Designing a minibinder against ALG13

The target is UDP-N-acetylglucosamine transferase subunit ALG13 from Gamasina: MAKAGLRTVFVTVGTTQFDDLVTEVTKLETVQLLSGCGYSKIVVQFGSGTIPKIKHRAVSFFDFKSSLENDMRAADLIISHAGAGSILEAVRHRKSKLIVVVNEKLLDNHQLELARAMDSNGYAACTTVEKLAETIQRVQDEVFVPFPEQDKSKFPEVLNNILGWR

The starting binder, our first reference, is: SPAGALLDFLEDLFELFRQLFYRLFARRAERREGGRYYYDDDEYEEEREEAEREAERLERAFFRLFKMYLKG

Modelled complex:
Amino acid sequence: MAKAGLRTVFVTVGTTQFDDLVTEVTKLETVQLLSGCGYSKIVVQFGSGTIPKIKHRAVSFFDFKSSLENDMRAADLIISHAGAGSILEAVRHRKSKLIVVVNEKLLDNHQLELARAMDSNGYAACTTVEKLAETIQRVQDEVFVPFPEQDKSKFPEVLNNILGWR
Amino acid sequence: SPAGALLDFLEDLFELFRQLFYRLFARRAERREGGRYYYDDDEYEEEREEAEREAERLERAFFRLFKMYLKG
């Protein structure tokens, strides 16, 4: 029995919208690029955005799920918007390469600061929608630094101080 | 580290918020294929927009802590 690698791309925009990214990853040329890199399945979470119009056997879509754990665990490549929650979730999955796409149309550069820090630490590749295709090609040979696993035994007392400022 | 501990805990809170958001506001691309429904009225949209603003506040707390963690 030959080893059949089902290599999957998971694209996520969290609970927000980033239609420029969704449009870019669902363009036929991007789908063909990912296929040429060996990915046979592309799962796109478009969030609050517009439902993608492409019809292609390799591409599926959804707006929200109660958990993204299975989608991220199955993925060999995660392409994420630059939301902190999405980045953290994605980077915990050490099997997956991670591309973080910054929305250049935002006036607030908080996402850019975090995305660049992830890149400089070797945890992810930071890019833009316009440079996504070249970044996809570049990361195929890239080795990423593993991010520490989540420790779920944390003290709630320190967080009470933080939550109290809301 | 204290920042790492807070980050791990806030990750759990973010996951819980995502579950709540899904239960209350999911508009399913697979509605016609999956048999679920969504709401399409002004009250639904206003509630969803408010939930998105709350998510943004949580994300800003995440950005602050995540940056602290990465700086060491």

All structures and binding outcomes here are computed predictions, and none is a measurement.

1. Problem: Would mutating the binder from E to Y at position 11 tighten or loosen its grip on the target? Solution: Loosen it, by prediction, so the reference stands. The mutation replaces an acid on the first helix with a bulky aromatic ring. Neither version settles into a reliable position on the target, so contacts cannot explain the difference.

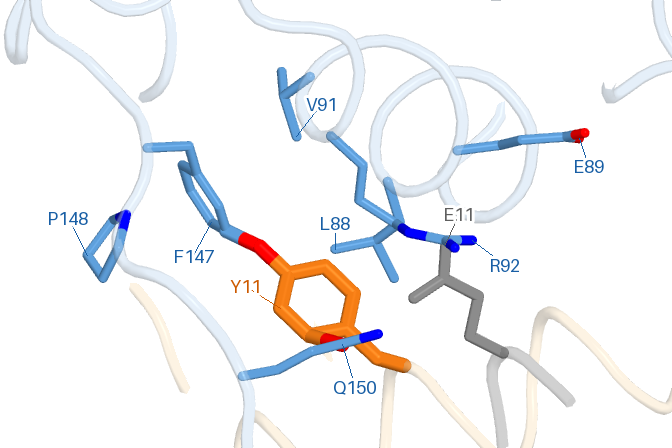
E to Y at binder position 11, with the old side chain in gray, the new in orange, and target residues including L88, E89 and R92 in blue. Each close-up shows one of several predicted models, with close polar atoms joined by dashes; the text goes by what most predictions agree on, which may be fewer bonds.

2. Problem: Is the design with G to L at position 4 worse at binding than the reference? Solution: No, it is predicted to be better, and it becomes the reference. The binder now docks in a defined way, with L4 on its first helix resting against target F147 and P148. Leucine offers a nonpolar side chain that glycine lacks and also favors a helix, and either property may help.

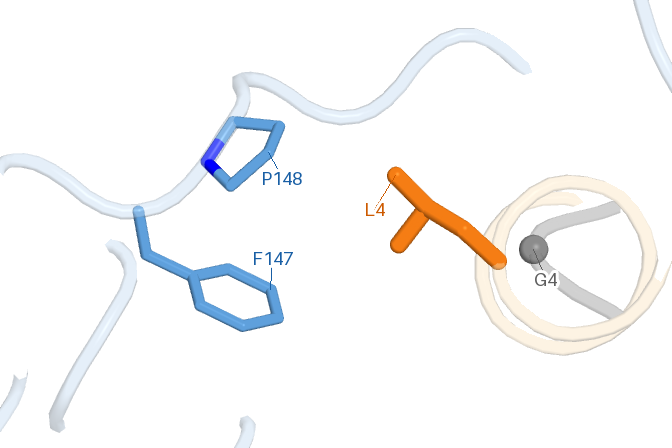
G to L at binder position 4, with target F147 and P148.

3. Problem: Is Y to F at position 22 tolerated without loss of affinity? Solution: Yes, with predicted affinity about unchanged, and the reference keeps Y22. Either ring on the first helix lies against target F64, K65 and S66, which suggests that the tyrosine hydroxyl adds little in this arrangement.

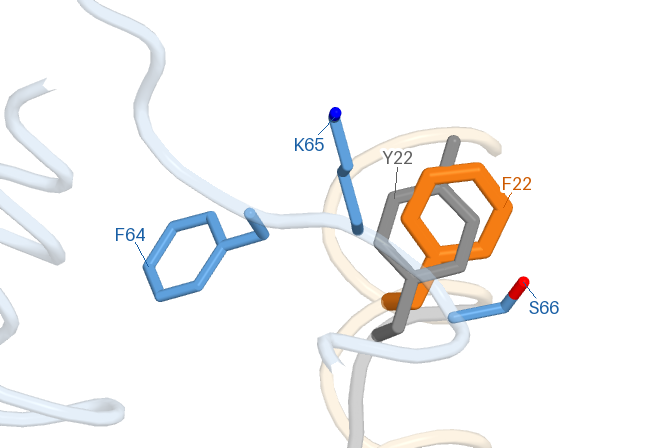
Y to F at binder position 22, with target F64, K65 and S66.

4. Problem: Does K to F at position 67 make the binder less effective? Solution: No, it is modelled as about equally effective, and the reference stays. On the second helix, lysine's salt bridge to target E113 gives way to a ring touching E113 and A117, while the first helix loses contacts with target F147 and F155. The gains and losses may roughly cancel.

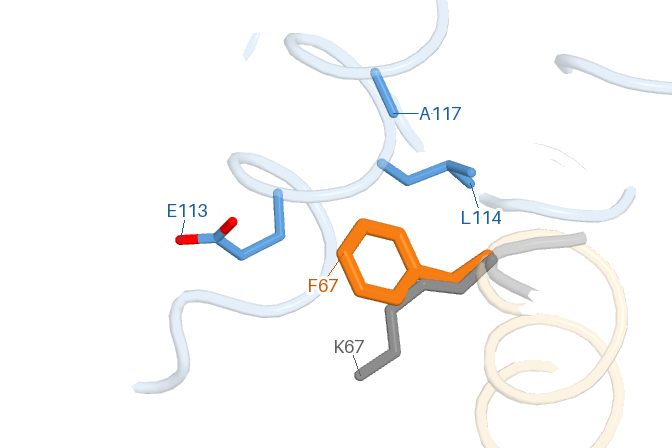
K to F at binder position 67, with target E113, L114 and A117.

5. Problem: Is binding worse or better with F to L at position 9? Solution: Worse, as computed, so F9 stays on the first helix. Leucine keeps the contact with target F155 and adds V158, but binder L4 leaves target F147 and binder A5 leaves target K154 and F155. Although contacts form elsewhere, the aromatic ring may seat this end of the helix better.

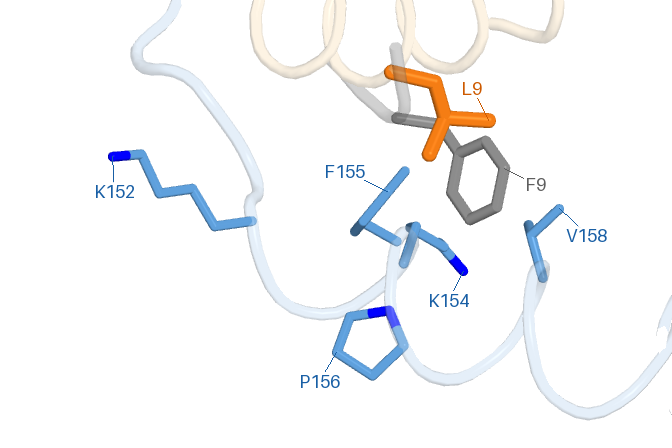
F to L at binder position 9, with target K154, F155 and V158.

6. Problem: In your view, does F to T at position 63 make the binder stick better? Solution: Yes, predicted binding improves, and this design becomes the reference. Phenylalanine on the second helix meets target H110, E113 and L114, whereas threonine meets only H110 and L114. Binder K67 now settles against target E113 and L114, so the smaller residue may give its neighbor room to fit.

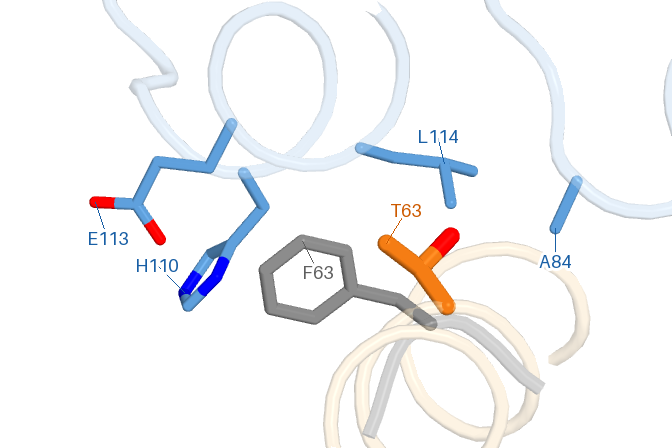
F to T at binder position 63, with target H110, E113 and L114.

7. Problem: With binder L4 and T63 in place, would Y to F at position 22 tighten or loosen the grip? Solution: Loosen it, the prediction says, so Y22 remains. In this reference tyrosine reaches target G14, T15, F64, S66 and L68, while phenylalanine meets F64, K65 and S66. Binder R18 also loses its hydrogen bond to target S86. A mutation that is neutral in design 3 probably costs more here because tyrosine has a broader fit to lose.

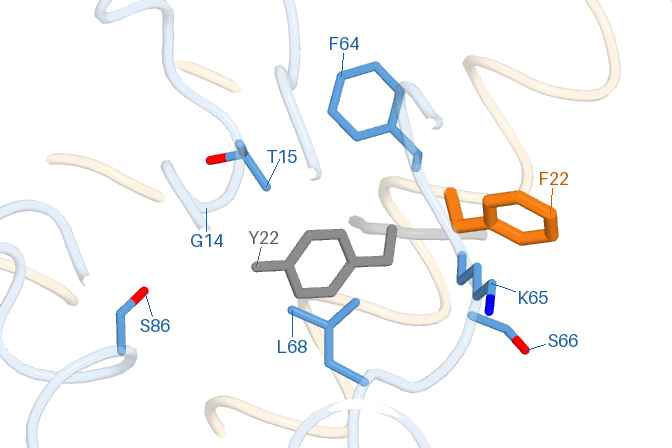
Y to F at binder position 22, with target G14, T15, F64, S66 and L68.

8. Problem: Is a design with E to D at position 11 and Q to P at position 19 worse than the reference? Solution: Yes, its predicted binding is far worse, and both mutations are dropped. Binder E11 had touched target L88 and formed a salt bridge with R92, while binder Q19 grazed target S66. Now there is no reliable docking. Proline may disrupt the first helix and aspartate may be too short for the bridge, but their effects cannot be separated.

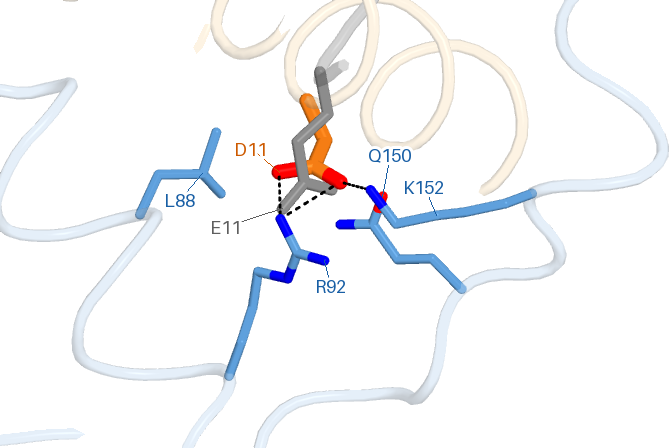
E to D at binder position 11, with target L88 and R92.

9. Problem: Is Y to F at position 69 tolerated without loss of affinity? Solution: No, predicted affinity falls, and Y69 is kept. Near the end of the second helix, tyrosine hydrogen-bonds to target Y123 and leans on F147. Phenylalanine holds no lasting contact with the target, so the hydroxyl may help position the ring.

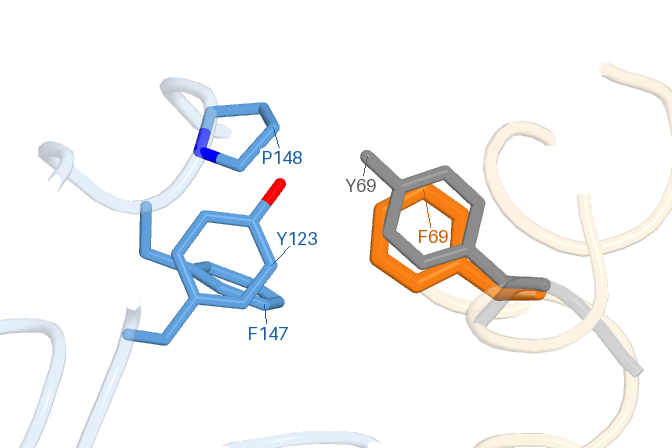
Y to F at binder position 69, with target Y123, F147 and P148.

10. Problem: Does F to L at position 66 render the binder less effective? Solution: No, it is expected to bind about equally well, and the reference is unchanged. From the second helix, phenylalanine covers a nonpolar patch of target A84, I87, L88, L114, M118 and F147. Leucine retains just L114 and F147. New contacts from binder Y69 to target P148 and binder L70 to target N121 may compensate.

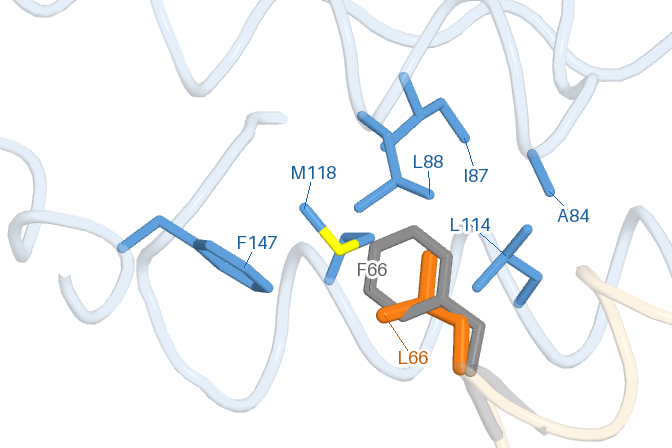
F to L at binder position 66, with target I87, L88, L114, M118 and F147.

11. Problem: Is binding worse or better with F to K at position 9? Solution: Far worse in the model, so F9 stays. The ring touches target F155 and P156, lysine touches only F155, and binder A5 and L6 lose their hold on target F155. A flexible, charged side chain probably suits this nonpolar spot even less than leucine does.

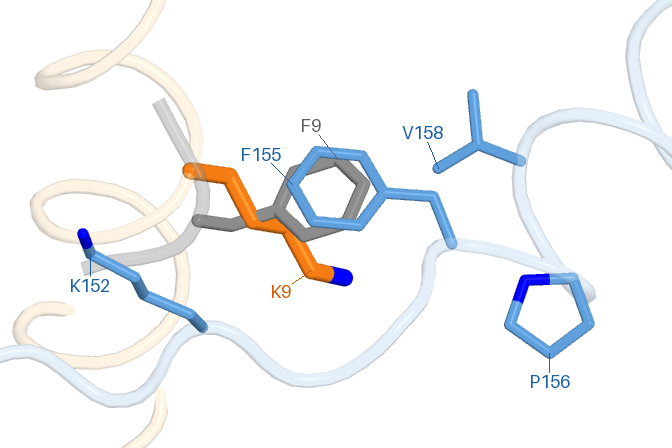
F to K at binder position 9, with target K152, F155 and P156.

12. Problem: Would you say L to F at position 4 makes the binder stick better? Solution: No, computed binding worsens, and L4 is retained. Leucine sits against target P148, which the ring only brushes, and binder Y69 loses its hydrogen bond to target Y123. Both side chains are nonpolar, so size or shape is the likely difficulty.

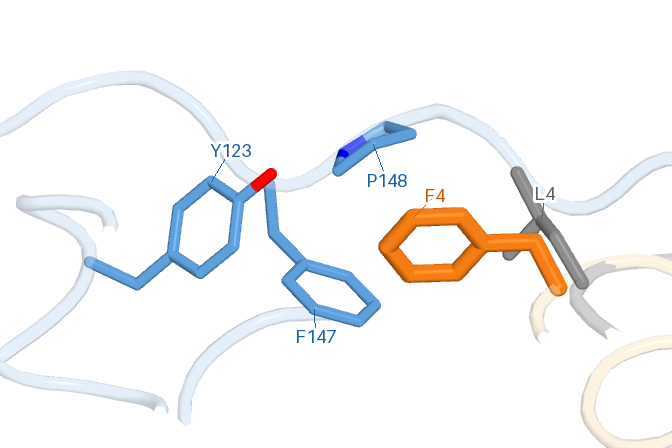
L to F at binder position 4, with target Y123, F147 and P148.

13. Problem: Would R to F at position 18 tighten or loosen the grip? Solution: It is predicted to loosen it, and the reference stands. Arginine on the first helix touches target G85, hydrogen-bonds to S86 and forms a salt bridge with E89. Phenylalanine trades all this for contact with target T15, apparently a poor return for the polar interactions.

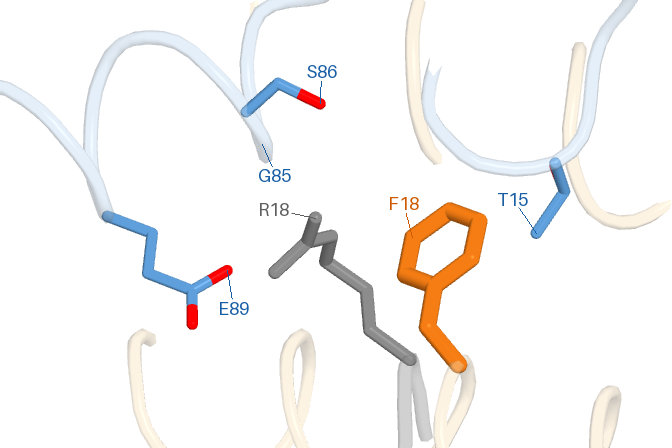
R to F at binder position 18, with target T15, G85, S86 and E89.

14. Problem: Is a design with E to L at position 11 and F to R at position 25 worse than the reference? Solution: No, its predicted binding is far better, and it becomes the reference. Position 11 gives up its salt bridge to target R92, and leucine lies across target G85, L88 and E89. Further along the first helix, position 25 exchanges ring contacts with target T15 and F64 for a salt bridge to D63. The binder also shifts, so that its S1 makes a backbone hydrogen bond with target D151 and its L4 moves from target P148 to F147. Closer nonpolar packing and the new charge pair may both help, but neither mutation is tested alone.

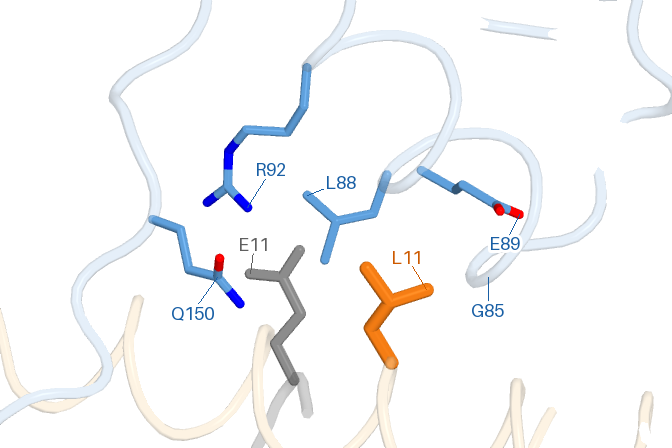
E to L at binder position 11, with target G85, L88, E89 and R92.

15. Problem: Are L to M at position 13 and F to W at position 21 tolerated together? Solution: No, predicted affinity drops sharply, and neither is kept. On the first helix, position 13 has no persistent target contact either way, and both rings at position 21 meet target T15 and F64. Binder R25 shifts its packing from target D63 to F64. These modest changes do not explain so large a loss or show which mutation causes it.

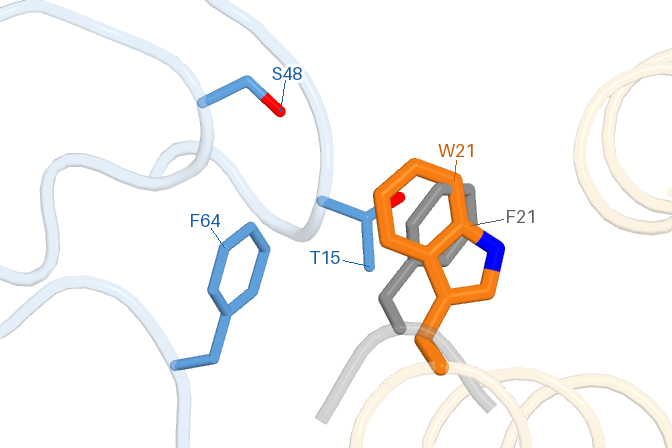
F to W at binder position 21, with target T15, S48 and F64.

16. Problem: With binder L11 and R25 in place, does Y to F at position 69 make binding less effective? Solution: Yes, much less effective by prediction, so Y69 stays. Both rings touch target F147, while binder L4 slips from target F147 to P148. This reference shows no hydrogen bond to target Y123, so that bond cannot be the whole reason tyrosine is preferred, and the size of the loss remains unexplained.

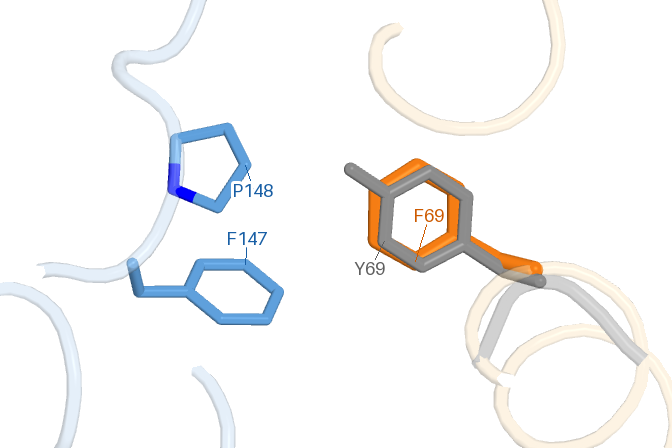
Y to F at binder position 69, with target F147 and P148.

17. Problem: Is binding worse or better with K to Y at position 67? Solution: Neither, since modelled binding is about the same, and the reference keeps K67. Lysine hydrogen-bonds to target H110, pairs with the charge of E113 and touches L114. Tyrosine instead rests on target E113 and A117. As in design 4, ring packing seems able to replace the polar contacts without improving on them.

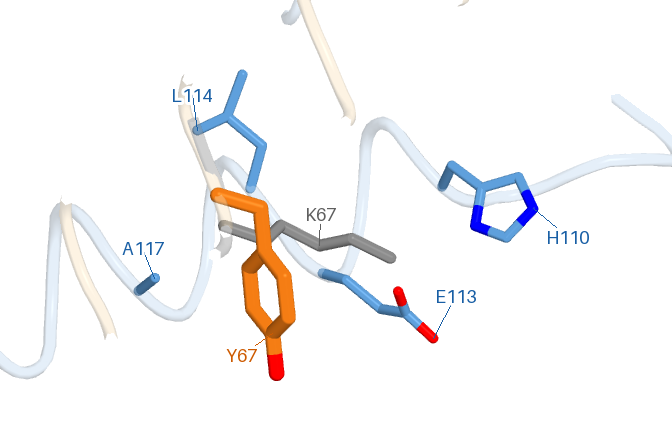
K to Y at binder position 67, with target H110, E113, L114 and A117.

18. Problem: Do you think L to F at position 70 makes the binder stick better? Solution: No, predicted binding is far worse, and L70 stays. Leucine on the second helix fits against target A117, M118 and Y123. The ring adds target L114 and N121, but the binder moves, breaking the contacts of its S1, L4 and L11 with target D151, F147 and G85, respectively. Despite new polar contacts elsewhere, the extra bulk probably forces a poorer overall fit.

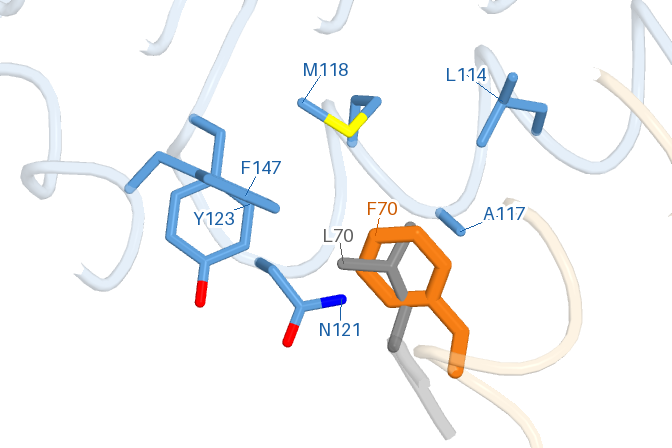
L to F at binder position 70, with target A117, M118, N121 and Y123.

The best overall is design 14, which has a confidently modelled interface and is predicted to bind far better than the start. It carries G to L at position 4, E to L at position 11, F to R at position 25 and F to T at position 63.

Its sequence is: SPALALLDFLLDLFELFRQLFYRLRARRAERREGGRYYYDDDEYEEEREEAEREAERLERAFTRLFKMYLKG

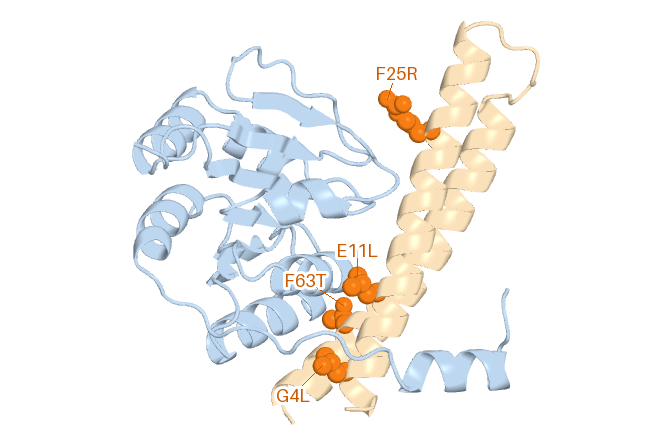
The final complex, with the target in pale blue, the binder in pale orange, and side chains that differ from the start as orange spheres.

The predictions favor a binder with well-sized nonpolar side chains and a few matched charges. On the first helix, they favor leucine at position 4 by target F147, phenylalanine at 9 on target F155, arginine at 18 for target E89, and tyrosine at 22 along target F64 to S66. Leucine at 11 by target L88 and arginine at 25 by target D63 are favored as a pair. On the second helix, they favor the small threonine at 63 by target H110 and L114, tyrosine at 69 on target F147, and leucine at 70 against target A117, M118 and Y123. Position 66 accepts phenylalanine or leucine, and 67 accepts lysine or an aromatic ring.

The predictions discourage phenylalanine at binder positions 4, 18 and 70, leucine or lysine at 9, and removal of the hydroxyl at 69 or, depending on the fit, at 22. They also weigh against tyrosine at 11, aspartate at 11 combined with proline at 19, and methionine at 13 combined with tryptophan at 21.